# Mutations in a nanobody designed against ribosomal protein bS6

The starting design is a nanobody (VHH) modelled against small ribosomal subunit protein bS6 from an unclassified Spirochaetota bacterium. All structures and changes in binding described here are computed, with none measured.

Target sequence: MRAYEAVLIFRPEGDLLAGGREFVKTLFSGGGCKVLKEEDMGDRLLAYAVKKSKRGFYVFYELEAEPESIHAMDKALKLRNEILKYLFIRKEE

Starting nanobody: QVQLQESGGGLVQPGGSLRLSCAASGTIVEESIMGWYRQAPGKERELVASIISPTRMKYAESVEGRFTISRDNVKNTLYLQMNSLKPEDTAMYYCRDLTNLSWGQGTQVTVSS

Predicted structure:
Amino acid sequence: MRAYEAVLIFRPEGDLLAGGREFVKTLFSGGGCKVLKEEDMGDRLLAYAVKKSKRGFYVFYELEAEPESIHAMDKALKLRNEILKYLFIRKEE
Amino acid sequence: QVQLQESGGGLVQPGGSLRLSCAASGTIVEESIMGWYRQAPGKERELVASIISPTRMKYAESVEGRFTISRDNVKNTLYLQMNSLKPEDTAMYYCRDLTNLSWGQGTQVTVSS
């Protein structure tokens, strides 16, 4: 298990936000992640449009996961319209 | 479209074994995070096991050591081998493609003396 920080940016529209958040909850649970912290950072203006959205709902996570789980989840996240952008950062040893 | 068809459920005595199968179409099991969930009467669905990669699986604590998730990439099929079954394992069991958020229709497992 390695420590990670993650920022996920969701489409901010009600049903899409709710669906995106449910997807991520399901994915982290089934993908072998332990969620240590989840912090809503809120609806924010993006520096540039992503998937034709100028705004996003930001959520910060602290996770423990195997690197292989992070790779598998990355593949799944790319497929979802509800997720505008995401970043995983491995924390130092 | 993703379609998932479970089979292999049934009535079994405590200590018995069952193997559940989930035939998939419209998705590639090898490329997806796949899982088994169960729902006992009056309870919420819970994750039983997931397979994240060829070498990475996750199990609920209540089933670890007794259940084994696996897949056959040629048949595009997910399996759950359930050994040492207990009455508390009684539930409807569902196959799920967590990558595409698709559910199967479920197969009933009943463990009763």
């Amino acid at each position: 298990m390695r420590a990670y920080e993650a920022v996920l940016i969701f489409r901010p529209e009600g049903d899409l936000l709710a669906g995106g958040r449910e997807f991520v909850k399901t994915l982290f649970s089934g993908g072998g992640c332990k969620v240590l912290k989840e912090e809503d950072m809120g609806d924010r203006l993006l520096a540039y449009a992503v998937k034709k959205s100028k705004r996003g709902f930001y959520v910060f996570y602290e996770l423990e996961a195997e690197p292989e789980s992070i790779h598998a989840m990355d593949k799944a996240l790319k497929l979802r319209n509800e997720i505008l952008k995401y970043l995983f950062i491995r924390k130092e040893e | 479209q993703v379609q998932l068809q479970e089979s292999g459920g049934g009535l079994v005595q405590p200590g018995g074994s069952l193997r559940l199968s989930c035939a998939a179409s419209g998705t590639i099991v090898e490329e997806s995070i796949m899982g088994w969930y169960r729902q006992a009467p009056g309870k919420e669905r819970e994750l039983v096991a997931s397979i994240i990669s060829p070498t990475r699986m996750k199990y609920a604590e209540s089933v670890e050591g007794r259940f084994t998730i696996s897949r056959d990439n040629v048949k595009n099929t997910l399996y759950l081998q359930m050994n040492s079954l207990k009455p508390e394992d009684t539930a409807m069991y569902y196959c799920r493609d967590l990558t595409n958020l698709s559910w199967g229709q479920g197969t009933q497992v009943t463990v009763s003396s």

Residues are numbered sequentially along each chain, without an antibody numbering scheme. The binder lies across two helical stretches of the target. Ile33, in CDR1, rests on target Ala72 and Met73. In CDR3, Leu98 covers target Thr26 and Gly30, Thr99 meets Ala76, and Leu101 lies against Phe23 and Thr26.

CDR2 supplies the hydrogen bonds: Ser50 and Lys58 bond to the target backbone at Gly30 and Ser29, respectively, while Ser53 and Thr55 both bond to target Glu68. Nearby, binder Ile52 touches target Gly31 and Ser69, and binder Arg56 lies against target Glu66. Each trial mutates the best design so far, called the parent.

## Trial 1. Proline 54 to lysine

With lysine at position 54, the binder is predicted to match the parent, which is retained. Pro54 in CDR2 only grazes target Glu68, and the lysine makes no lasting contact despite its complementary charge.

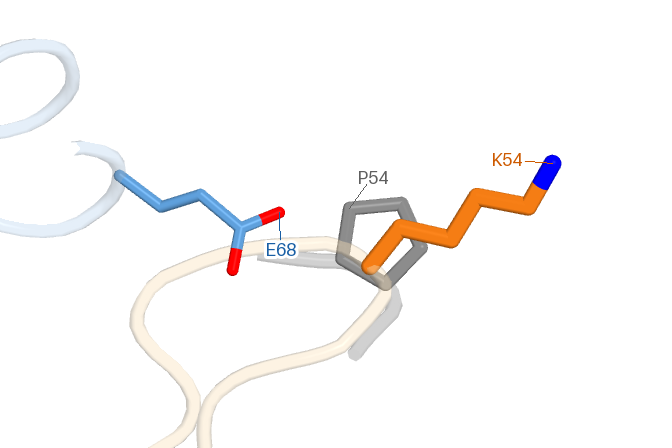
Proline 54 to lysine near target Glu68, with the old side chain in gray, the new one in orange and target residues in blue. Here and below, any dashes link polar atoms that lie close in one sampled model; the description keeps to bonds found in a majority of the models.

## Trial 2. Leucine 101 to methionine

For predicted binding, methionine at position 101 is beneficial, and this variant becomes the parent. Met101 keeps the leucine's contacts with target Phe23 and Thr26 and adds Glu22. Its longer, flexible side chain probably lets it follow the helix surface further.

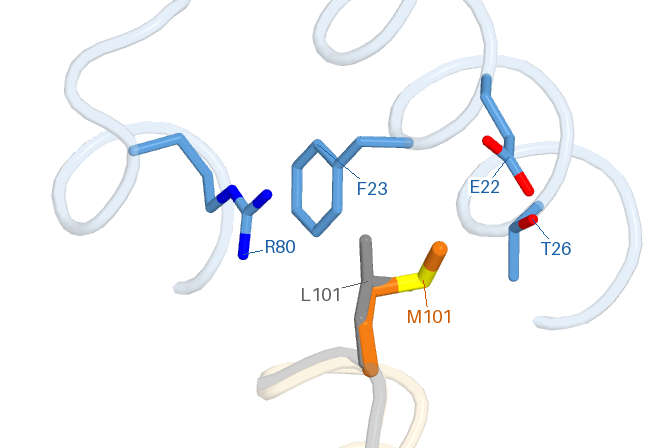
Leucine 101 to methionine, with target Glu22, Phe23, Thr26 and Arg80.

## Trial 3. Isoleucine 52 to leucine

When leucine replaces Ile52, binding should weaken sharply, so the mutation is dropped. Ile52 sits against target Gly31, whereas the variant cannot be placed reliably on the target. The two side chains are equal in size but branch differently, suggesting that shape matters where the binder approaches a glycine so closely.

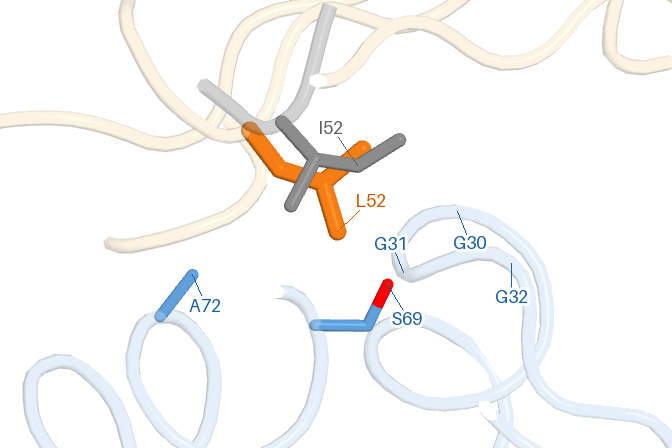
Isoleucine 52 to leucine, with target Gly30, Gly31, Gly32, Ser69 and Ala72.

## Trial 4. Serine 53 to glycine, arginine 56 to tyrosine and leucine 98 to arginine

These mutations are predicted to make the nanobody bind far worse, and none is kept. No dependable binding arrangement emerges. Glycine removes the hydroxyl that bonds to target Glu68, tyrosine puts a ring beside target Glu66, and arginine brings charge to the nonpolar contact with target Thr26 and Gly30. Their separate effects cannot be distinguished.

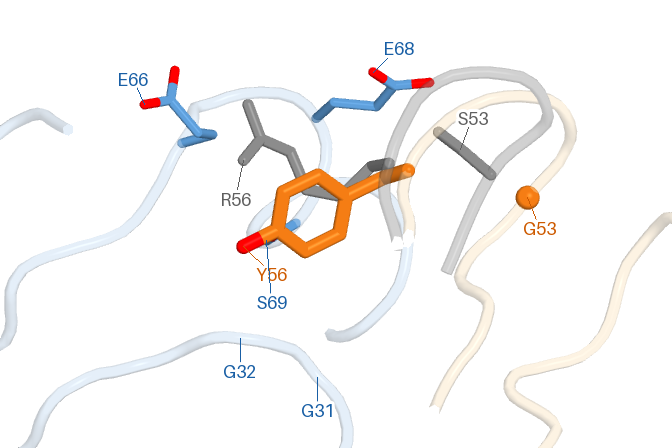
Arginine 56 to tyrosine and serine 53 to glycine, laid onto the parent's pose, with target Gly31, Gly32, Glu66, Glu68 and Ser69.

## Trial 5. Serine 50 to glutamine

Predicted binding after glutamine replaces Ser50 is greatly reduced, and the serine stays. Ser50 fits against target Gly30 and hydrogen bonds to its backbone, but the variant's position on the target is uncertain. Glutamine can also form hydrogen bonds, so its extra length is the likelier problem.

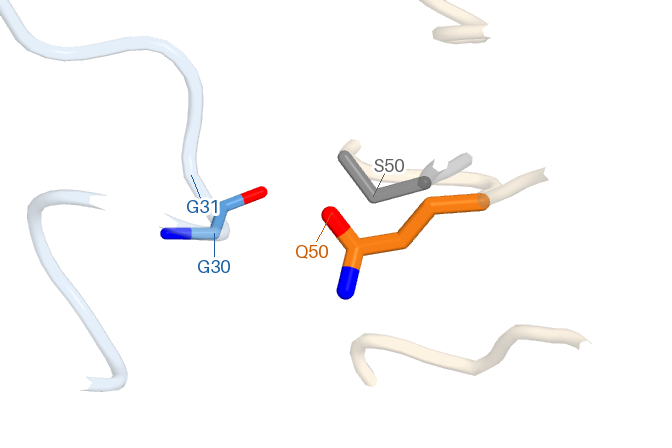
Serine 50 to glutamine, with target Gly30 and Gly31.

## Trial 6. Isoleucine 33 to leucine, serine 53 to asparagine and leucine 98 to phenylalanine

With these mutations, the binder is expected to grip the target far worse, and the parent stands. The model finds no convincing complex. The changes reshape the side chain facing target Ala72, lengthen a partner of target Glu68 and add an aromatic ring over target Thr26 and Gly30. Any of them could disturb a close fit.

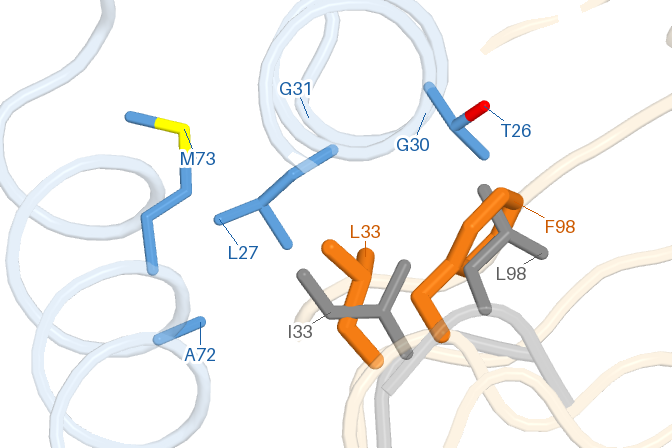
Leucine 98 to phenylalanine and isoleucine 33 to leucine, with target Thr26, Leu27, Gly30, Gly31, Ala72 and Met73.

## Trial 7. Serine 53 to aspartate, threonine 55 to lysine and arginine 96 to glycine

With this set in place, the binder is predicted to fall far short of the parent, and the set is discarded. Its placement is unresolved. Both hydroxyls that bond to target Glu68 are gone, and Asp53 may repel that carboxylate. Binder Arg96 only brushes target Thr26, but glycine there could loosen CDR3. No single cause is isolated.

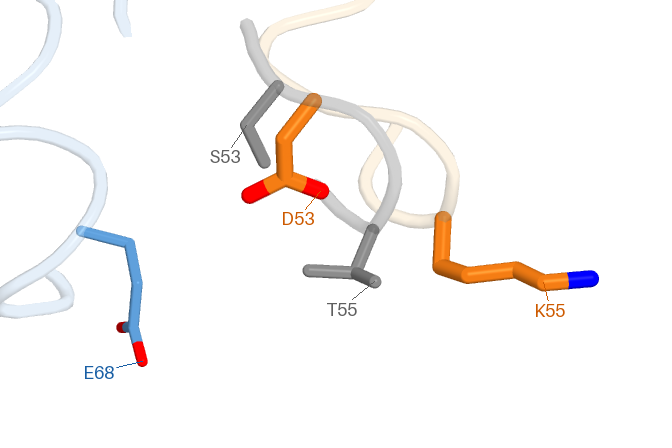
Serine 53 to aspartate and threonine 55 to lysine, with target Glu68.

## Trial 8. Valine 29 to isoleucine, leucine 98 to isoleucine and threonine 99 to valine

For predicted binding, the combination is beneficial, and all three mutations are carried forward. Ile98 retains target Thr26 and Gly30 and also reaches Leu27. Val99 stays against target Ala76, with a methyl in place of the threonine hydroxyl. Binder position 29 has no steady contact before or after. Better nonpolar packing by CDR3 is a plausible explanation, although no mutation can be credited alone.

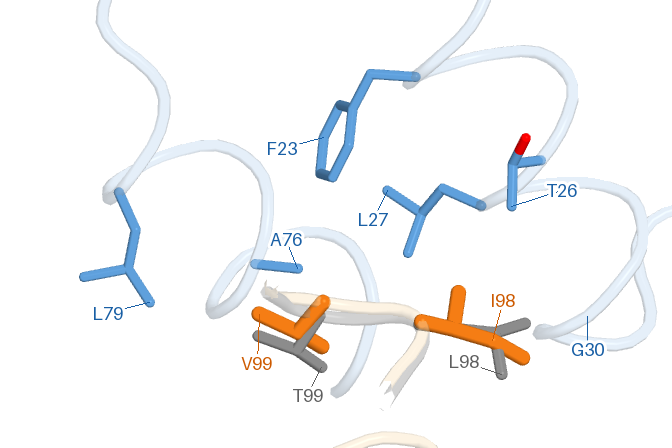
Leucine 98 to isoleucine and threonine 99 to valine, with target Phe23, Thr26, Leu27, Gly30, Ala76 and Leu79.

## Trial 9. Isoleucine 52 to alanine

When Ile52 is shortened to alanine, binding should weaken greatly, and the mutation is set aside. The variant has no well-defined place on the target. Alanine probably leaves a gap over target Gly31; together with the leucine result, this suggests that both volume and shape count.

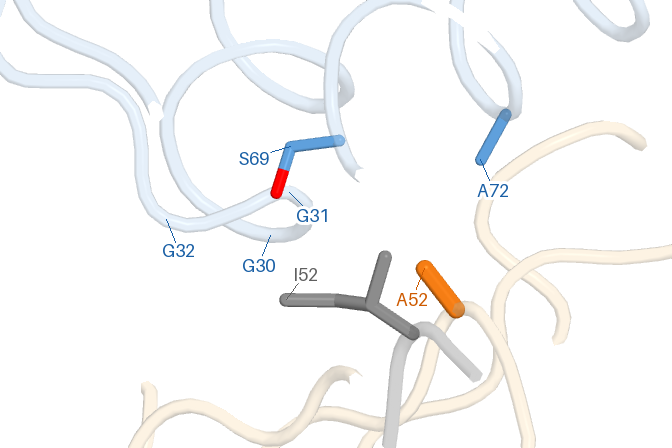
Isoleucine 52 to alanine, with target Gly30, Gly31, Gly32, Ser69 and Ala72.

## Trial 10. Isoleucine 98 to proline

Proline at position 98 is predicted to make the nanobody bind much worse, so Ile98 remains. The isoleucine spans target Thr26, Leu27 and Gly30, whereas the variant yields no trustworthy complex. Proline has less reach and restricts the backbone, which may distort CDR3.

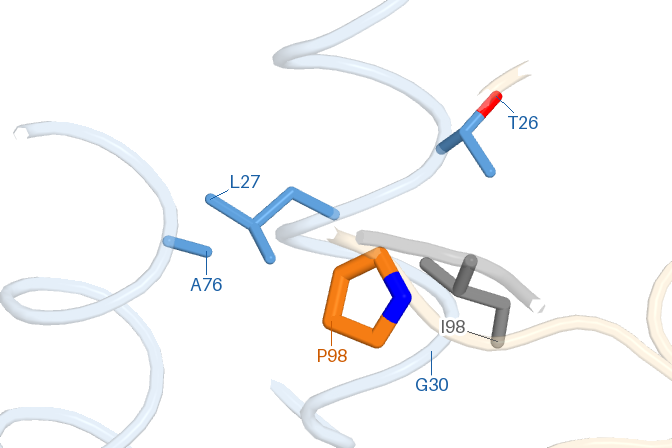
Isoleucine 98 to proline, with target Thr26, Leu27, Gly30 and Ala76.

## Trial 11. Methionine 101 to isoleucine

Computed binding after isoleucine replaces Met101 is much reduced, and methionine is kept. Met101 lies along target Glu22, Phe23 and Thr26, while the variant cannot be positioned with confidence. Since leucine also supports a complex, isoleucine's branch next to the backbone may be what fits poorly.

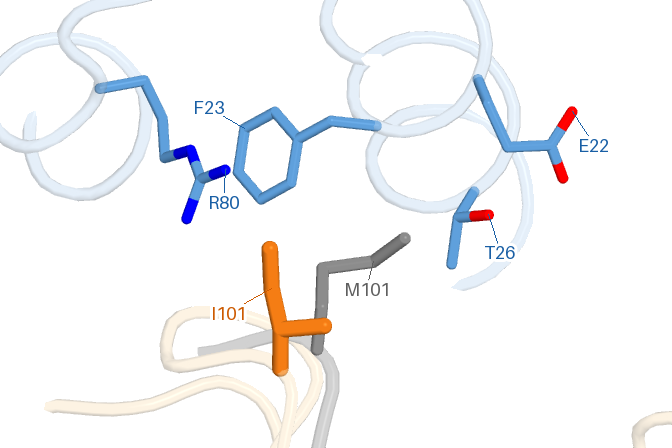
Methionine 101 to isoleucine, with target Glu22, Phe23, Thr26 and Arg80.

## Trial 12. Glutamate 31 to aspartate

With aspartate at position 31, the binder is expected to grip the target about as well as before, and the parent is unchanged. Neither acidic side chain makes a persistent contact from this CDR1 position, consistent with the lack of effect.

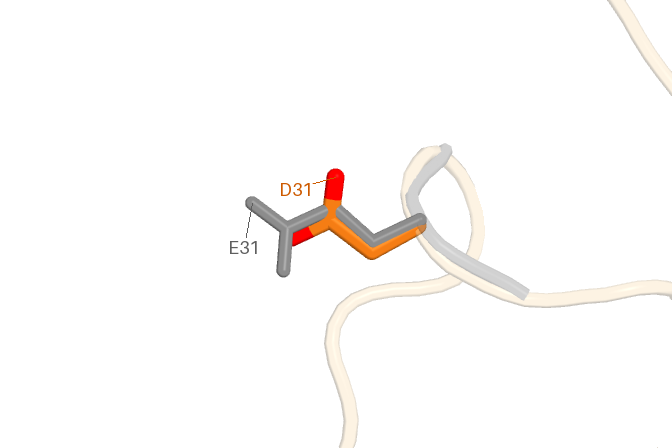
Glutamate 31 to aspartate, with no target residue close enough to be drawn.

## Trial 13. Isoleucine 52 to valine

With Val52 in place, the binder is predicted to underperform the parent, and the mutation is not adopted. Valine still touches target Gly31, and the loss is milder than with leucine or alanine. Sharing isoleucine's branch point probably preserves the fit, while having one carbon fewer fills the space less well.

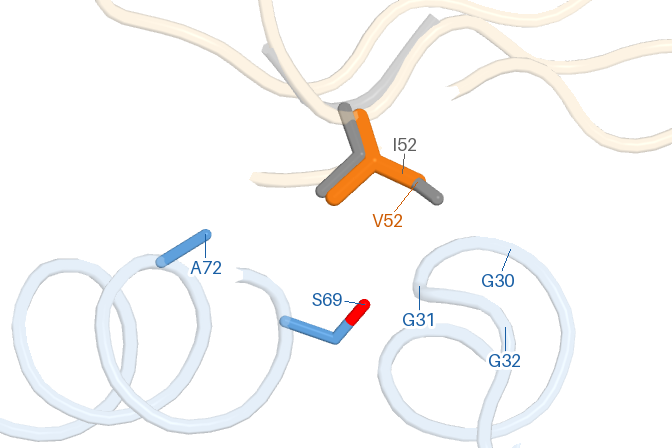
Isoleucine 52 to valine, with target Gly30, Gly31, Gly32, Ser69 and Ala72.

## Trial 14. Arginine 56 to leucine

For predicted binding, leucine at position 56 is beneficial, and it joins the parent. Arg56 rests against target Glu66 alone, whereas Leu56 also meets Glu68 and Ser69. Although an acidic surface might seem to call for arginine, glutamate has methylene groups against which a leucine can settle. The broader contact appears to outweigh the lost charge.

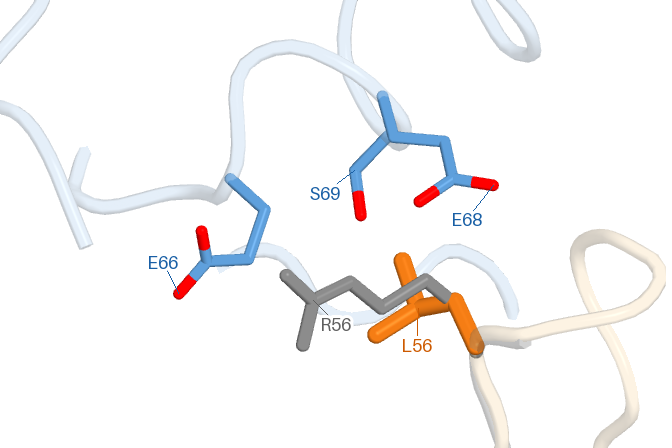
Arginine 56 to leucine, with target Glu66, Glu68 and Ser69.

## Trial 15. Isoleucine 52 to glutamine, arginine 96 to threonine and valine 99 to phenylalanine

When these mutations are applied, binding should weaken considerably, and none is retained. Gln52 leaves target Gly31, instead touching Ala72 and hydrogen bonding to the Glu68 backbone. Thr96 loses the arginine's marginal contact with target Thr26. Phe99 extends from target Ala76 to Leu27, Ala72 and Lys75, and binder Leu47 now meets target Gly30. The added contacts do not explain the loss, though they may reflect a shifted, poorer fit.

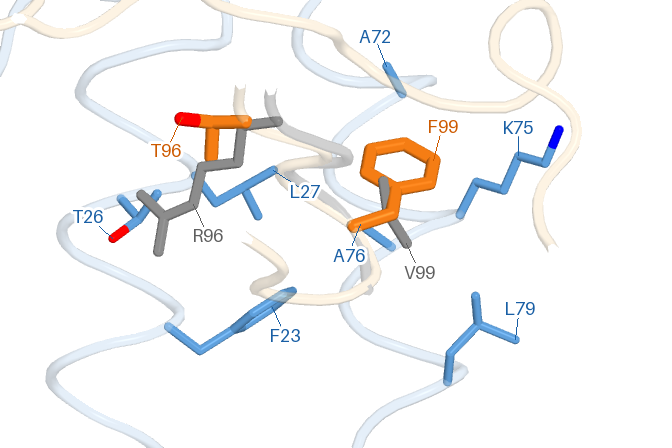
Valine 99 to phenylalanine and arginine 96 to threonine, with target Phe23, Thr26, Leu27, Ala72, Lys75, Ala76 and Leu79.

## Trial 16. Glutamate 30 to lysine and proline 54 to alanine

This pair is predicted to make the nanobody bind better, and both mutations are kept. Neither position contacts the target steadily, before or after. Elsewhere, binder Lys58 gives up its hydrogen bond to the target Ser29 backbone and comes to rest against target Gly32. The contacts do not clearly explain the gain; altered charge or CDR2 flexibility may contribute.

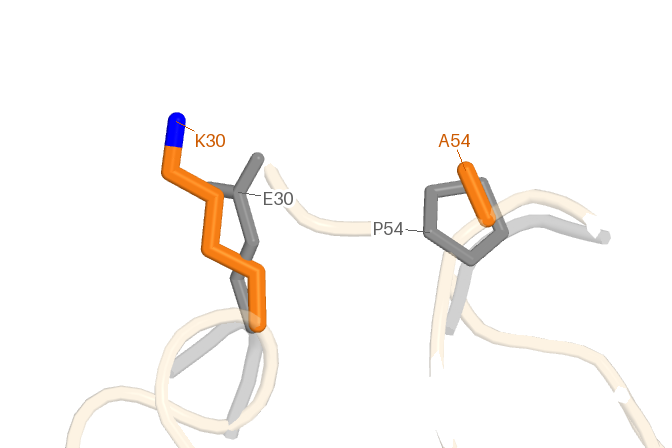
Glutamate 30 to lysine and proline 54 to alanine, with no target residue close enough to be drawn.

## Trial 17. Glutamate 31 to glutamine, isoleucine 52 to asparagine and valine 99 to phenylalanine

Predicted binding after these mutations is greatly reduced, and the parent stands. No reliable complex is obtained. Binder Glu31 only skims target Lys75, whereas the other changes put a polar group at target Gly31 and a bulky ring at target Ala76. Earlier results make position 52 a suspect, but its effect is not isolated here.

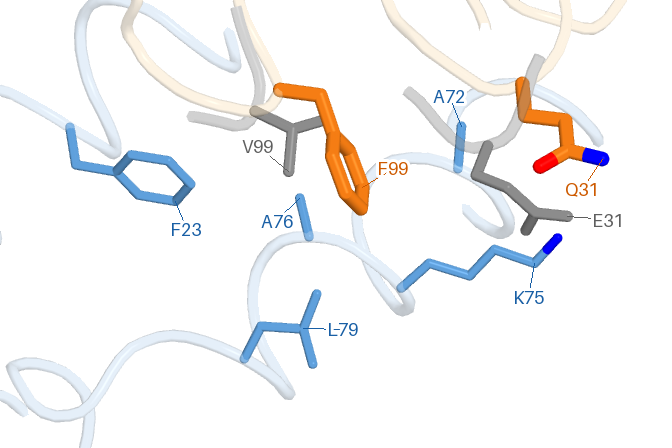
Valine 99 to phenylalanine and glutamate 31 to glutamine, with target Phe23, Ala72, Lys75, Ala76 and Leu79.

## Trial 18. Serine 53 to glutamine

With Gln53, the binder is expected to grip the target less well, so serine is retained. Glutamine touches target Glu68 without reproducing the serine's hydrogen bond, and the bond from binder Thr55 disappears too. The longer side chain apparently disrupts an arrangement in which two hydroxyls share one carboxylate.

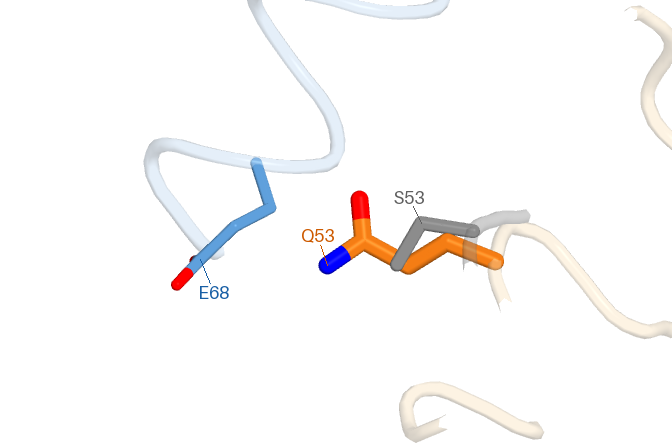
Serine 53 to glutamine, with target Glu68.

## Trial 19. Isoleucine 33 to valine and leucine 56 to isoleucine

With both mutations in place, the binder is predicted to perform far below the parent, and neither is kept. Ile33 sits against target Ala72, but Val33 makes only glancing contact with it and with target Gly30 and Gly31. Ile56 keeps target Glu66 and Glu68 but loses Ser69. Either loss of packing could contribute.

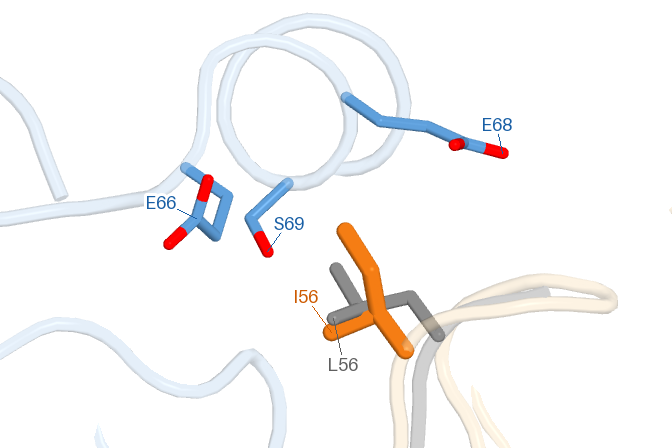
Leucine 56 to isoleucine, with target Glu66, Glu68 and Ser69.

## The final design and what the target favors

The best design comes from trial 16 and carries Ile29, Lys30, Ala54, Leu56, Ile98, Val99 and Met101. Its interface is modelled with confidence, and it is predicted to bind far better than the starting design.

Final nanobody: QVQLQESGGGLVQPGGSLRLSCAASGTIIKESIMGWYRQAPGKERELVASIISATLMKYAESVEGRFTISRDNVKNTLYLQMNSLKPEDTAMYYCRDIVNMSWGQGTQVTVSS

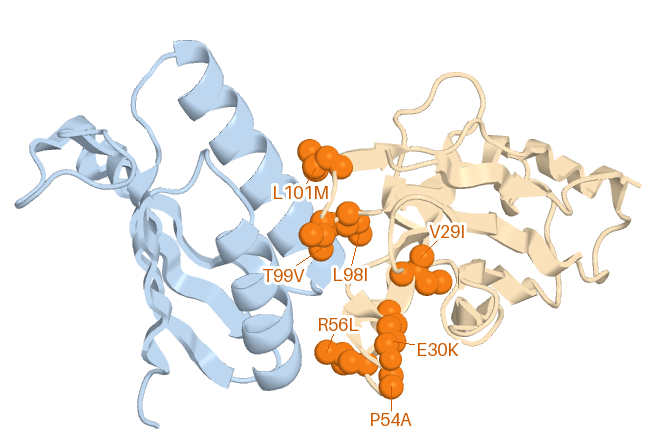
The final complex, with the target in pale blue, the binder in pale orange and side chains that differ from the start as orange spheres.

The predictions favor closely fitted aliphatic side chains over the target's helices. In CDR3, these are Ile98 on target Thr26, Leu27 and Gly30, Val99 on target Ala76, and a flexible Met101 along target Glu22, Phe23 and Thr26. In CDR1 and CDR2, they are Ile33 on target Ala72, Ile52 on target Gly31, and Leu56 across target Glu66, Glu68 and Ser69. The polar anchors are short hydroxyl side chains: binder Ser50 at the target Gly30 backbone, and binder Ser53 and Thr55 at target Glu68. Binder Lys58 adds a contact with target Gly32, while positions 31 and 54 tolerate some variation.

The predictions disfavor glutamine at binder positions 50 and 53, proline at 98, isoleucine at 101 and every replacement tried for Ile52. Variants with aromatic residues at 56, 98 or 99 also fare poorly, though always alongside other mutations. Across this surface, predicted binding appears to depend on side-chain length and branching as much as on hydrophobicity.